Substitutions in a minibinder against a Fusarium ADP-ribosylation factor

Our target was an ADP-ribosylation factor from Fusarium.

Target sequence: MGATISQLWTPPTIAVGVVSIPSAGKTSIIRKISGAVNNTIFTVRGQEYNVLDYSSDRRIRGVWRKLLFQMKAIIFVIDSADRENMDDARDALWEVLYEEQLEPQPILILANKQDNPKAMSVPELIEYLKIDEDLAKGRRCRIMASSAFDDKSLEEGLEWLREIVRTNPY

Starting binder sequence: NEIDELIEELEEILEEIIEMLREMLENPDPDDVGSIEDLIALIRQLRQFIRNLEERRRAEDARRAQQ

In silico complex, binder last:
Amino acid sequence: MGATISQLWTPPTIAVGVVSIPSAGKTSIIRKISGAVNNTIFTVRGQEYNVLDYSSDRRIRGVWRKLLFQMKAIIFVIDSADRENMDDARDALWEVLYEEQLEPQPILILANKQDNPKAMSVPELIEYLKIDEDLAKGRRCRIMASSAFDDKSLEEGLEWLREIVRTNPY
Amino acid sequence: NEIDELIEELEEILEEIIEMLREMLENPDPDDVGSIEDLIALIRQLRQFIRNLEERRRAEDARRAQQ
Repeated sequence: MGATISQLWTPPTIAVGVVSIPSAGKTSIIRKISGAVNNTIFTVRGQEYNVLDYSSDRRIRGVWRKLLFQMKAIIFVIDSADRENMDDARDALWEVLYEEQLEPQPILILANKQDNPKAMSVPELIEYLKIDEDLAKGRRCRIMASSAFDDKSLEEGLEWLREIVRTNPY
Repeated sequence: NEIDELIEELEEILEEIIEMLREMLENPDPDDVGSIEDLIALIRQLRQFIRNLEERRRAEDARRAQQ
């Protein structure tokens, strides 16, 4: 009896890992999430998130896989304008998408820097990264446009992640 | 307790990261400078992440004790 009432009064904090390749690790998304008060917790629309901001050097990618396995959700950030490193971004993304132990976690892909005229559009990214084929296979994956000047895509993406996490108990 | 299990697993990962950093510092390689900086930042963030979980656990324990 009391445990049911307690559960209604304390919404669970969602553990989220934020990942990108090193050249895209300067993305503004990480700075938006790291907001006030020197900690990794923030609240969006009444939902609390505990966020681990992890930009990985290729040499330490094994560590980030272990950390991502402990998360309830994953945000993968792509610098849409960094065409030179897009193959590395694709390889890193595919490591997350095809990791069998990460299949339950929803993955939000942020196609960041869409305000840059050199940016690959979201349709171009879907084709280049072959994301559409993997979405058709039923993975819980979503790609969204994002920029430093628009916080709405992060909030919308976090709400999508929350709904998946709430409806899929592990 | 699910939170306790998560904290234990993250502390084990933290120890692995610290050992990885120690090995890089003991075997200096100019190519490792960026990775060393990334590991230090990750250790700081992971410690804060674990502290946040411990605070949540303590708050939950205190609420249950009141019921």

Every structure and binding outcome here came from prediction, and none from measurement.

We begin with L46Q, in the binder's second helix, where the leucine packed against target L67. The calculation disfavored it, and no reliable bound arrangement emerged. A polar amide was probably a poor partner for that hydrophobic surface.

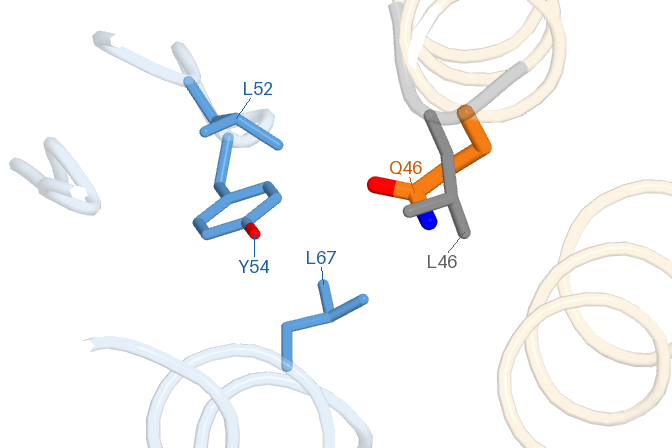
Binder L46Q near target L52, Y54 and L67, with the old side chain gray, the new one orange and target residues blue. Throughout, dashed lines are the polar contacts of just the one model drawn; the text follows the consensus of the predictions, so the two can differ.

The next step was L6Q+R56K. L6, in the first helix, lay against target Q70, while R56, in the second, only grazed target P12 and T13. The pair ranked better and became the working design. Q6 hydrogen-bonded to the backbone of Q70, K56 formed a salt bridge with target E48, and binder D38 gained a hydrogen bond to target S55. Either substitution could have supplied the benefit.

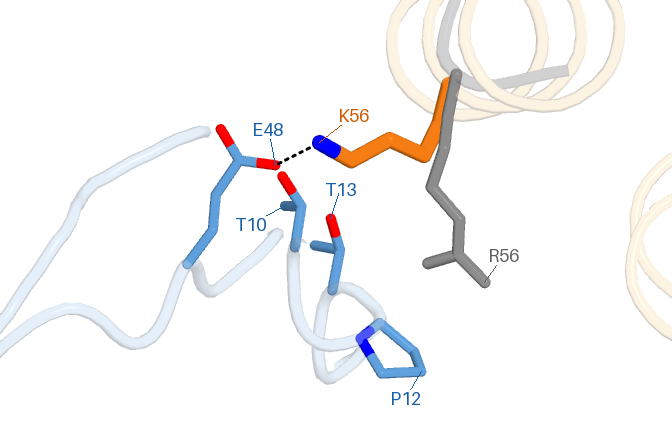
Binder R56K near target T10, P12, T13 and E48.

Then came M20L, at a first-helix methionine resting on target I60. The modelled interaction got weaker, so methionine stayed. Leucine still reached I60, but binder Q6 lost its hydrogen bond and binder F49 left target V51, hinting at a small shift along the interface.

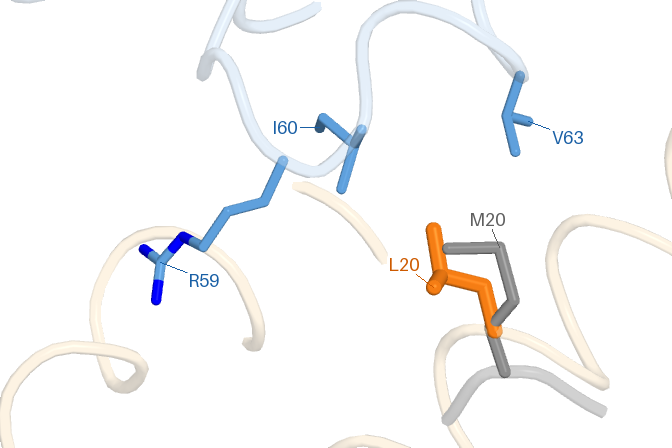
Binder M20L near target R59, I60 and V63.

D38E+F49I changed two second-helix residues. D38 bonded to target S55 and sat near the like-charged D57, while F49 spread across target A15, N50, V51, L52 and M71. This combination was predicted to bind worse. E38 kept the S55 bond, but I49 touched only L52. Losing the broad aromatic ring was the likelier cause, though it was not tested alone.

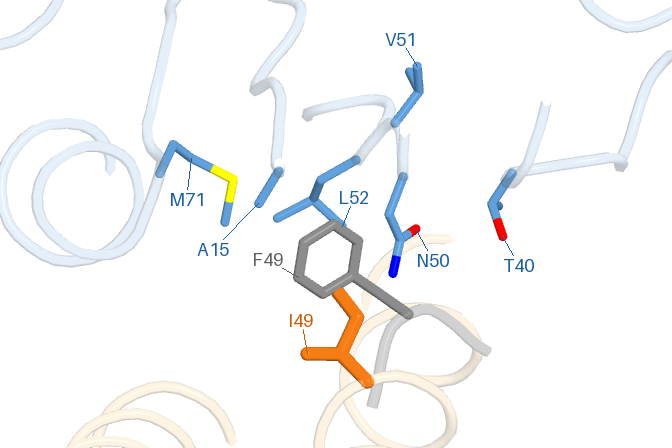
Binder F49I near target A15, T40, N50, V51, L52 and M71.

Q45N shortened a second-helix glutamine that packed on target D53 and hydrogen-bonded to its backbone. It was predicted to be harmless, with no gain, and was set aside. Asparagine kept the bond without the packing, suggesting that the extra length mattered little.

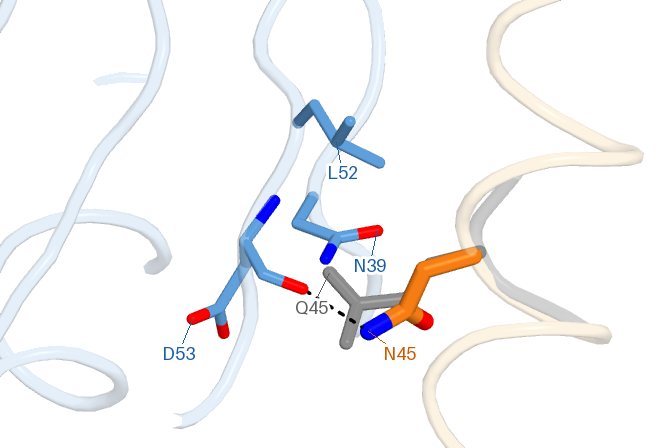
Binder Q45N near target N39, L52 and D53.

With D38H+K56R, we return to the aspartate beside target S55 and D57, and to the lysine paired with target E48. The calculation favored this step, and both substitutions were carried forward. H38 packed against target P22, S55 and D57 and hydrogen-bonded to D57. The restored R56 held the E48 salt bridge and added a bond to target T13. Replacing charge repulsion with a hydrogen bond plausibly helped, but the arginine may have contributed too.

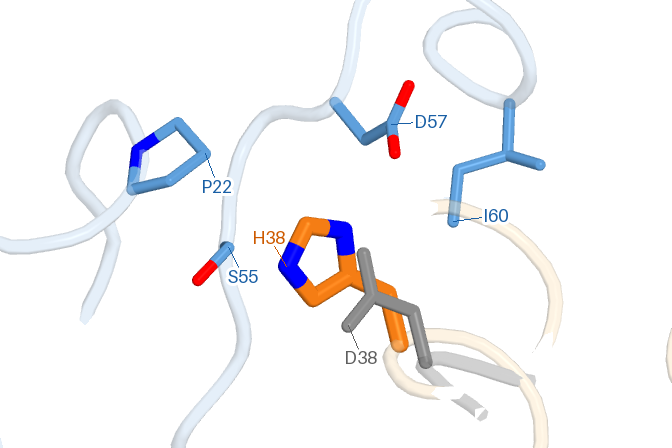
Binder D38H near target P22, S55, D57 and I60.

I13G+L42M touched both helices. I13 lay on target K66 and L67, and L42 on target Y54 and L67. The variant ranked worse. Glycine hardly reached its former partners, M42 contacted Y54, S55 and I60, and binder H38 lost its hold on D57. Glycine removes packing and tends to destabilize helices, which could explain the decline, although the methionine cannot be cleared.

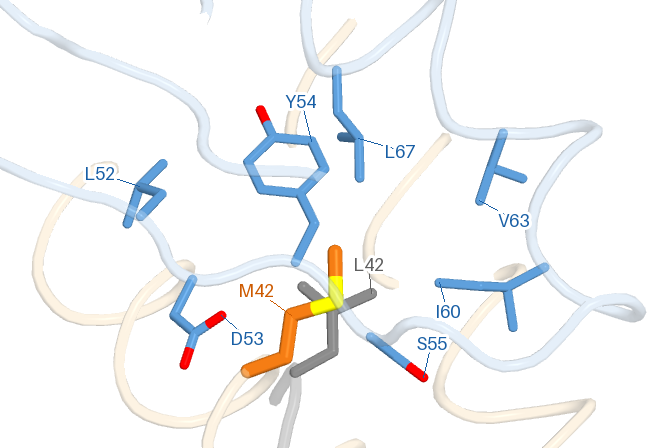
Binder L42M near target L52, D53, Y54, S55, I60, V63 and L67.

At the start of the second helix, D31E replaced a residue with a backbone hydrogen bond to target R59. The ranking hardly moved, and aspartate was retained. E31 made no lasting target contact, so that bond appeared dispensable.

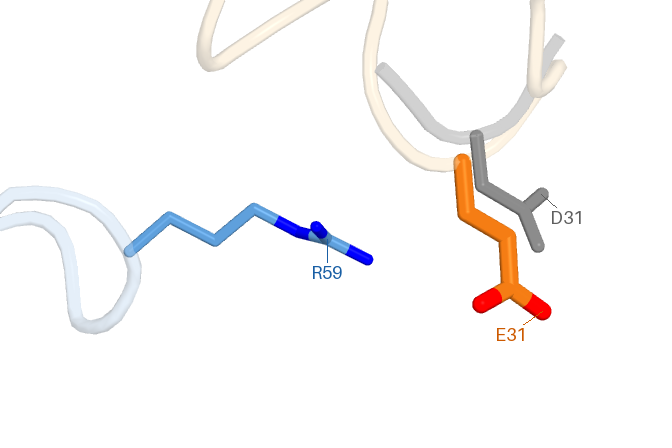
Binder D31E near target R59.

Next was I17A+Q45N. I17, in the first helix, packed on target V63, and Q45 by now only brushed the target around T40 and D53. The modelled interaction got stronger, making this the working design. A17 still touched V63, binder L42 now reached it too, and N45 bonded to both the backbone and side chain of D53. The smaller alanine may have let the helices settle closer. Still, Q45N had been neutral only in an earlier background, so we cannot assign the credit.

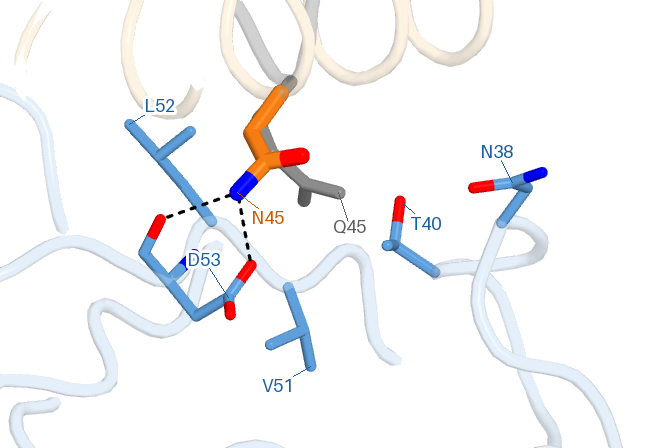
Binder Q45N near target N38, T40, V51, L52 and D53.

In E9R+L46T, the first-helix glutamate had rested on target Q70, and the leucine on target L52 and L67. Predicted binding stayed about level, and neither substitution was kept. The binder shifted, bringing Q6, R9 and L10 against target F69, while T46 still touched L67. Threonine's methyl group may have preserved some packing that glutamine could not, or the new contacts may have offset a loss.

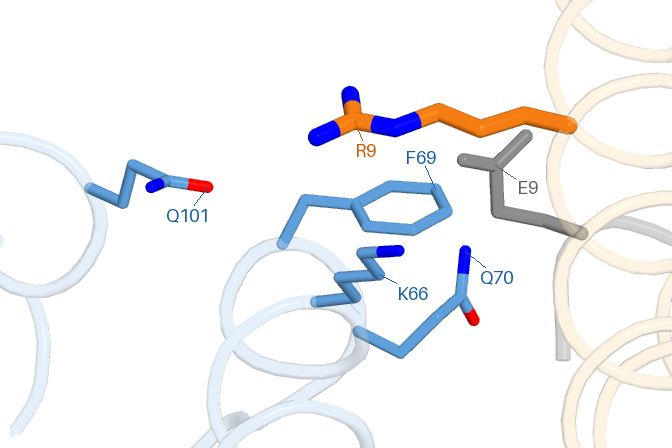
Binder E9R near target K66, F69, Q70 and Q101.

Now consider E2Y+N52R. Binder E2 scarcely met target K72, whereas N52, in the second helix, hydrogen-bonded to target T40 and N50 and packed on I41. This step was predicted to be very harmful. Y2 only skimmed target Y170. R52 gained a salt bridge with E48 but gave up both hydrogen bonds, and binder N45 lost its bond to the D53 backbone. The long arginine may have displaced this helix, though the tyrosine's share was unknown.

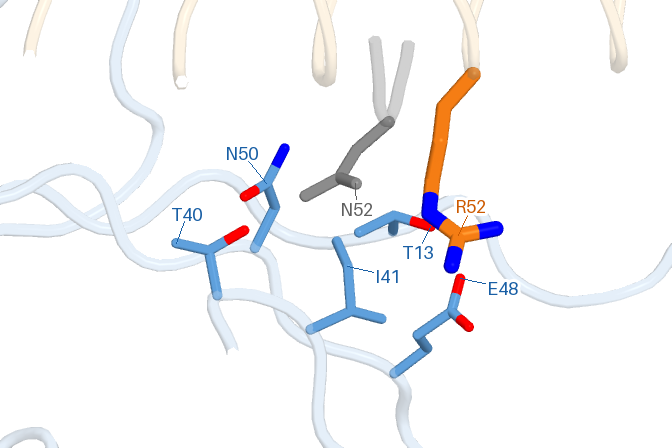
Binder N52R near target T13, T40, I41, E48 and N50.

H38R+L39M altered neighbors in the second helix. H38 contacted target P22 and S55 and bonded to D57, while L39 sat on target I60. The pair was disfavored. R38 formed a salt bridge with D57 and M39 stayed on I60, but binder S35 lost its D57 bond and binder L42 left V63. Apparently the new charge pairing did not make up for a disturbed local fit.

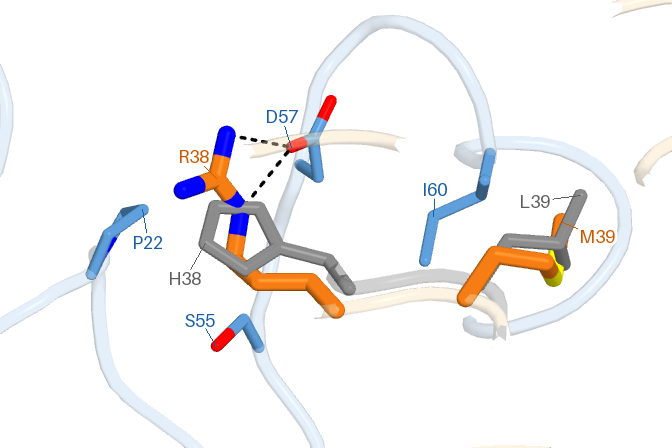
Binder H38R+L39M near target P22, S55, D57 and I60.

D32E+F49W enlarged the aspartate paired with target R59 and the phenylalanine covering target A15, N50 through L52, and M71. The result ranked far worse. E32 preserved the salt bridge, but W49 held only A15 and Q70, and binder N45 lost its backbone bond to D53. Tryptophan may have been too bulky to sit as phenylalanine did, although the glutamate could also have mattered.

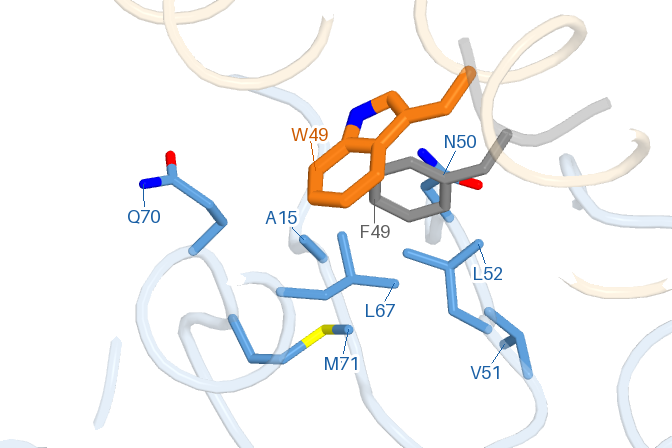
Binder F49W near target A15, N50, V51, L52, L67, Q70 and M71.

In A17M+S35Y, the alanine had touched target V63, and the second-helix serine had bonded to target D57 and packed on R59. The modelled interaction became much weaker. M17 stayed on V63 and Y35 lay against D57 and R59, but the hydrogen bond was gone, as was binder L42's contact with V63. Added bulk at either site may have held the surfaces apart.

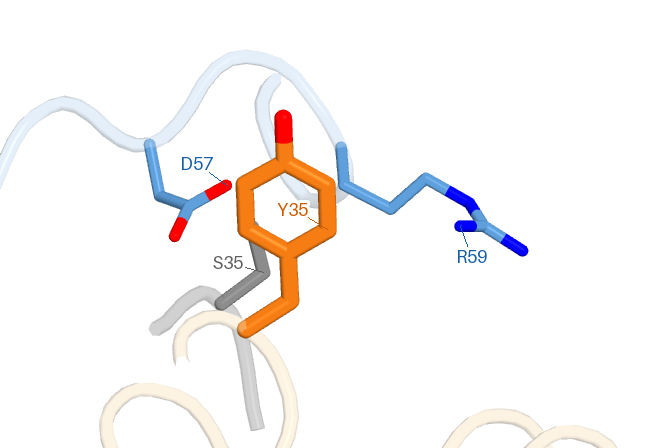
Binder S35Y near target D57 and R59.

M20L then came up again, with the methionine now touching target I60 and V63. Here it was predicted to be helpful, and it joined the working design. L20 packed on target R59, while binder S35 moved onto D57 and I60. Why the reversal? The binder had since acquired A17, H38, N45 and R56, and the nearby alanine perhaps allowed leucine a different fit. The contacts alone did not settle it.

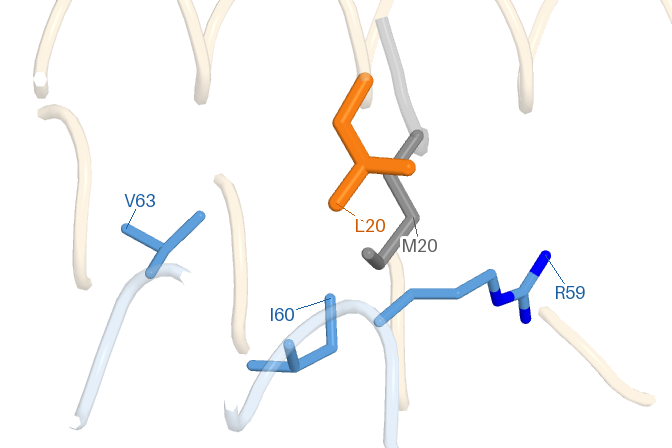
Binder M20L near target R59, I60 and V63.

A41E+L46I paired a second-helix alanine that had no persistent target contact with the leucine on target L67. The calculation was essentially indifferent, so the working design stood. E41 remained clear of the target and I46 kept the L67 contact, consistent with another hydrophobic side chain serving there.

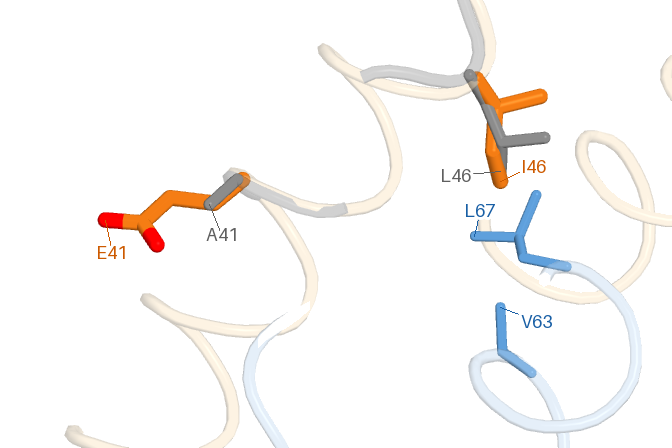
Binder A41E+L46I near target V63 and L67.

L10E put a charge in the first helix, where leucine packed against target Q70. It ranked far worse, and the complex could no longer be modelled with confidence. Burying a carboxylate probably cost too much, at the interface or between the binder's own helices.

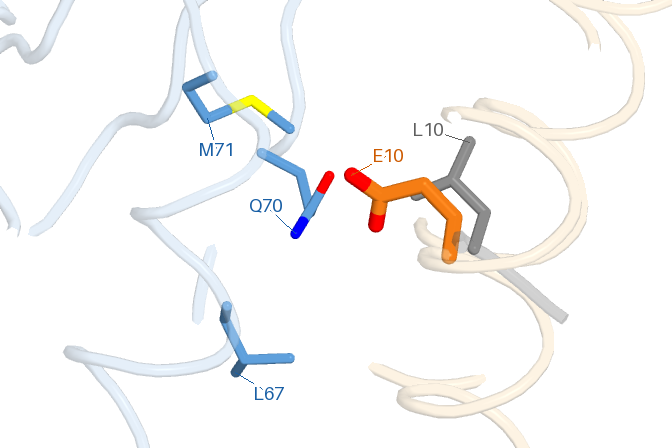
Binder L10E near target L67, Q70 and M71.

One position along, E11R reversed the charge of a residue with no stable target contact. Predicted binding was about the same, and glutamate stayed. Arginine found no partner either, presumably because this position faced away from the target.

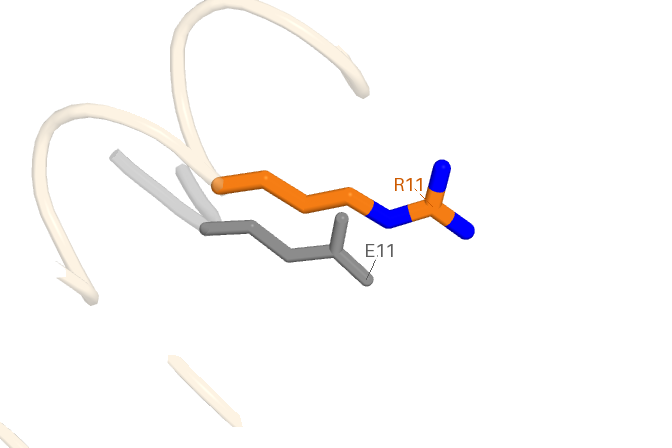
Binder E11R, with no target residue close enough to be drawn.

D32N+F49E replaced the aspartate that paired with target R59, close to D57, and the phenylalanine now lying on target A15, E48 and M71. This variant was predicted to bind much worse. N32 made only glancing contact with R59, while E49 lost the packing and sat beside the like-charged E48. Both the missing salt bridge and the misplaced charge were plausible causes.

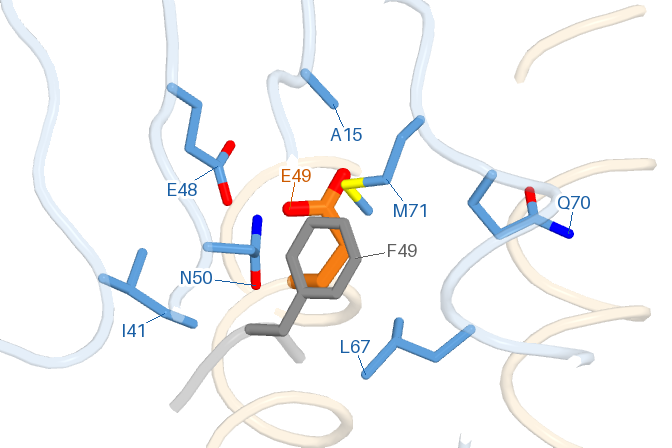
Binder F49E near target A15, I41, E48, N50, L67, Q70 and M71.

That leaves the design from the second M20L step as the overall best. It carried L6Q+I17A+M20L+D38H+Q45N, ranked far better than the start, and had a confidently predicted interface.

Final binder sequence: NEIDEQIEELEEILEEAIELLREMLENPDPDDVGSIEHLIALIRNLRQFIRNLEERRRAEDARRAQQ

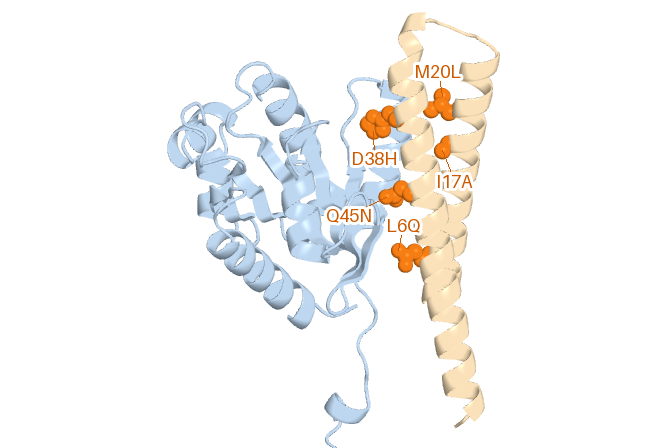
The whole final complex, with the target pale blue, the binder pale orange and side chains that differ from the start as orange spheres.

So what did this target want? The predictions favored hydrophobic packing along its helical stretch, with binder L39 on I60, L42 on V63 and W64, I13 on K66, L46 on L67 and L10 on Q70. The clearest warnings, from single substitutions, were against glutamate at binder position 10 and glutamine at 46. Phenylalanine was preferred at 49, over target A15 and M71. Every variant replacing it ranked worse, though each carried a second substitution.

Around that packing, the favored design used small residues at 17 and 35, histidine at 38 near target D53 through S55, and D32 and E16 in salt bridges with target R59 and K66. Binder Q6, N45, N52 and R56 ended with hydrogen bonds to target Q70, the T40 backbone, E48 and T13, respectively. Leucine at 20 was favored only in the later background, while positions 11, 31 and 41 tolerated the changes tried.

On evidence from paired substitutions, the predictions also argued against glycine at 13, extra bulk at 17 and 35, and arginine at 38 or 52, where a new salt bridge came at the expense of the surrounding fit.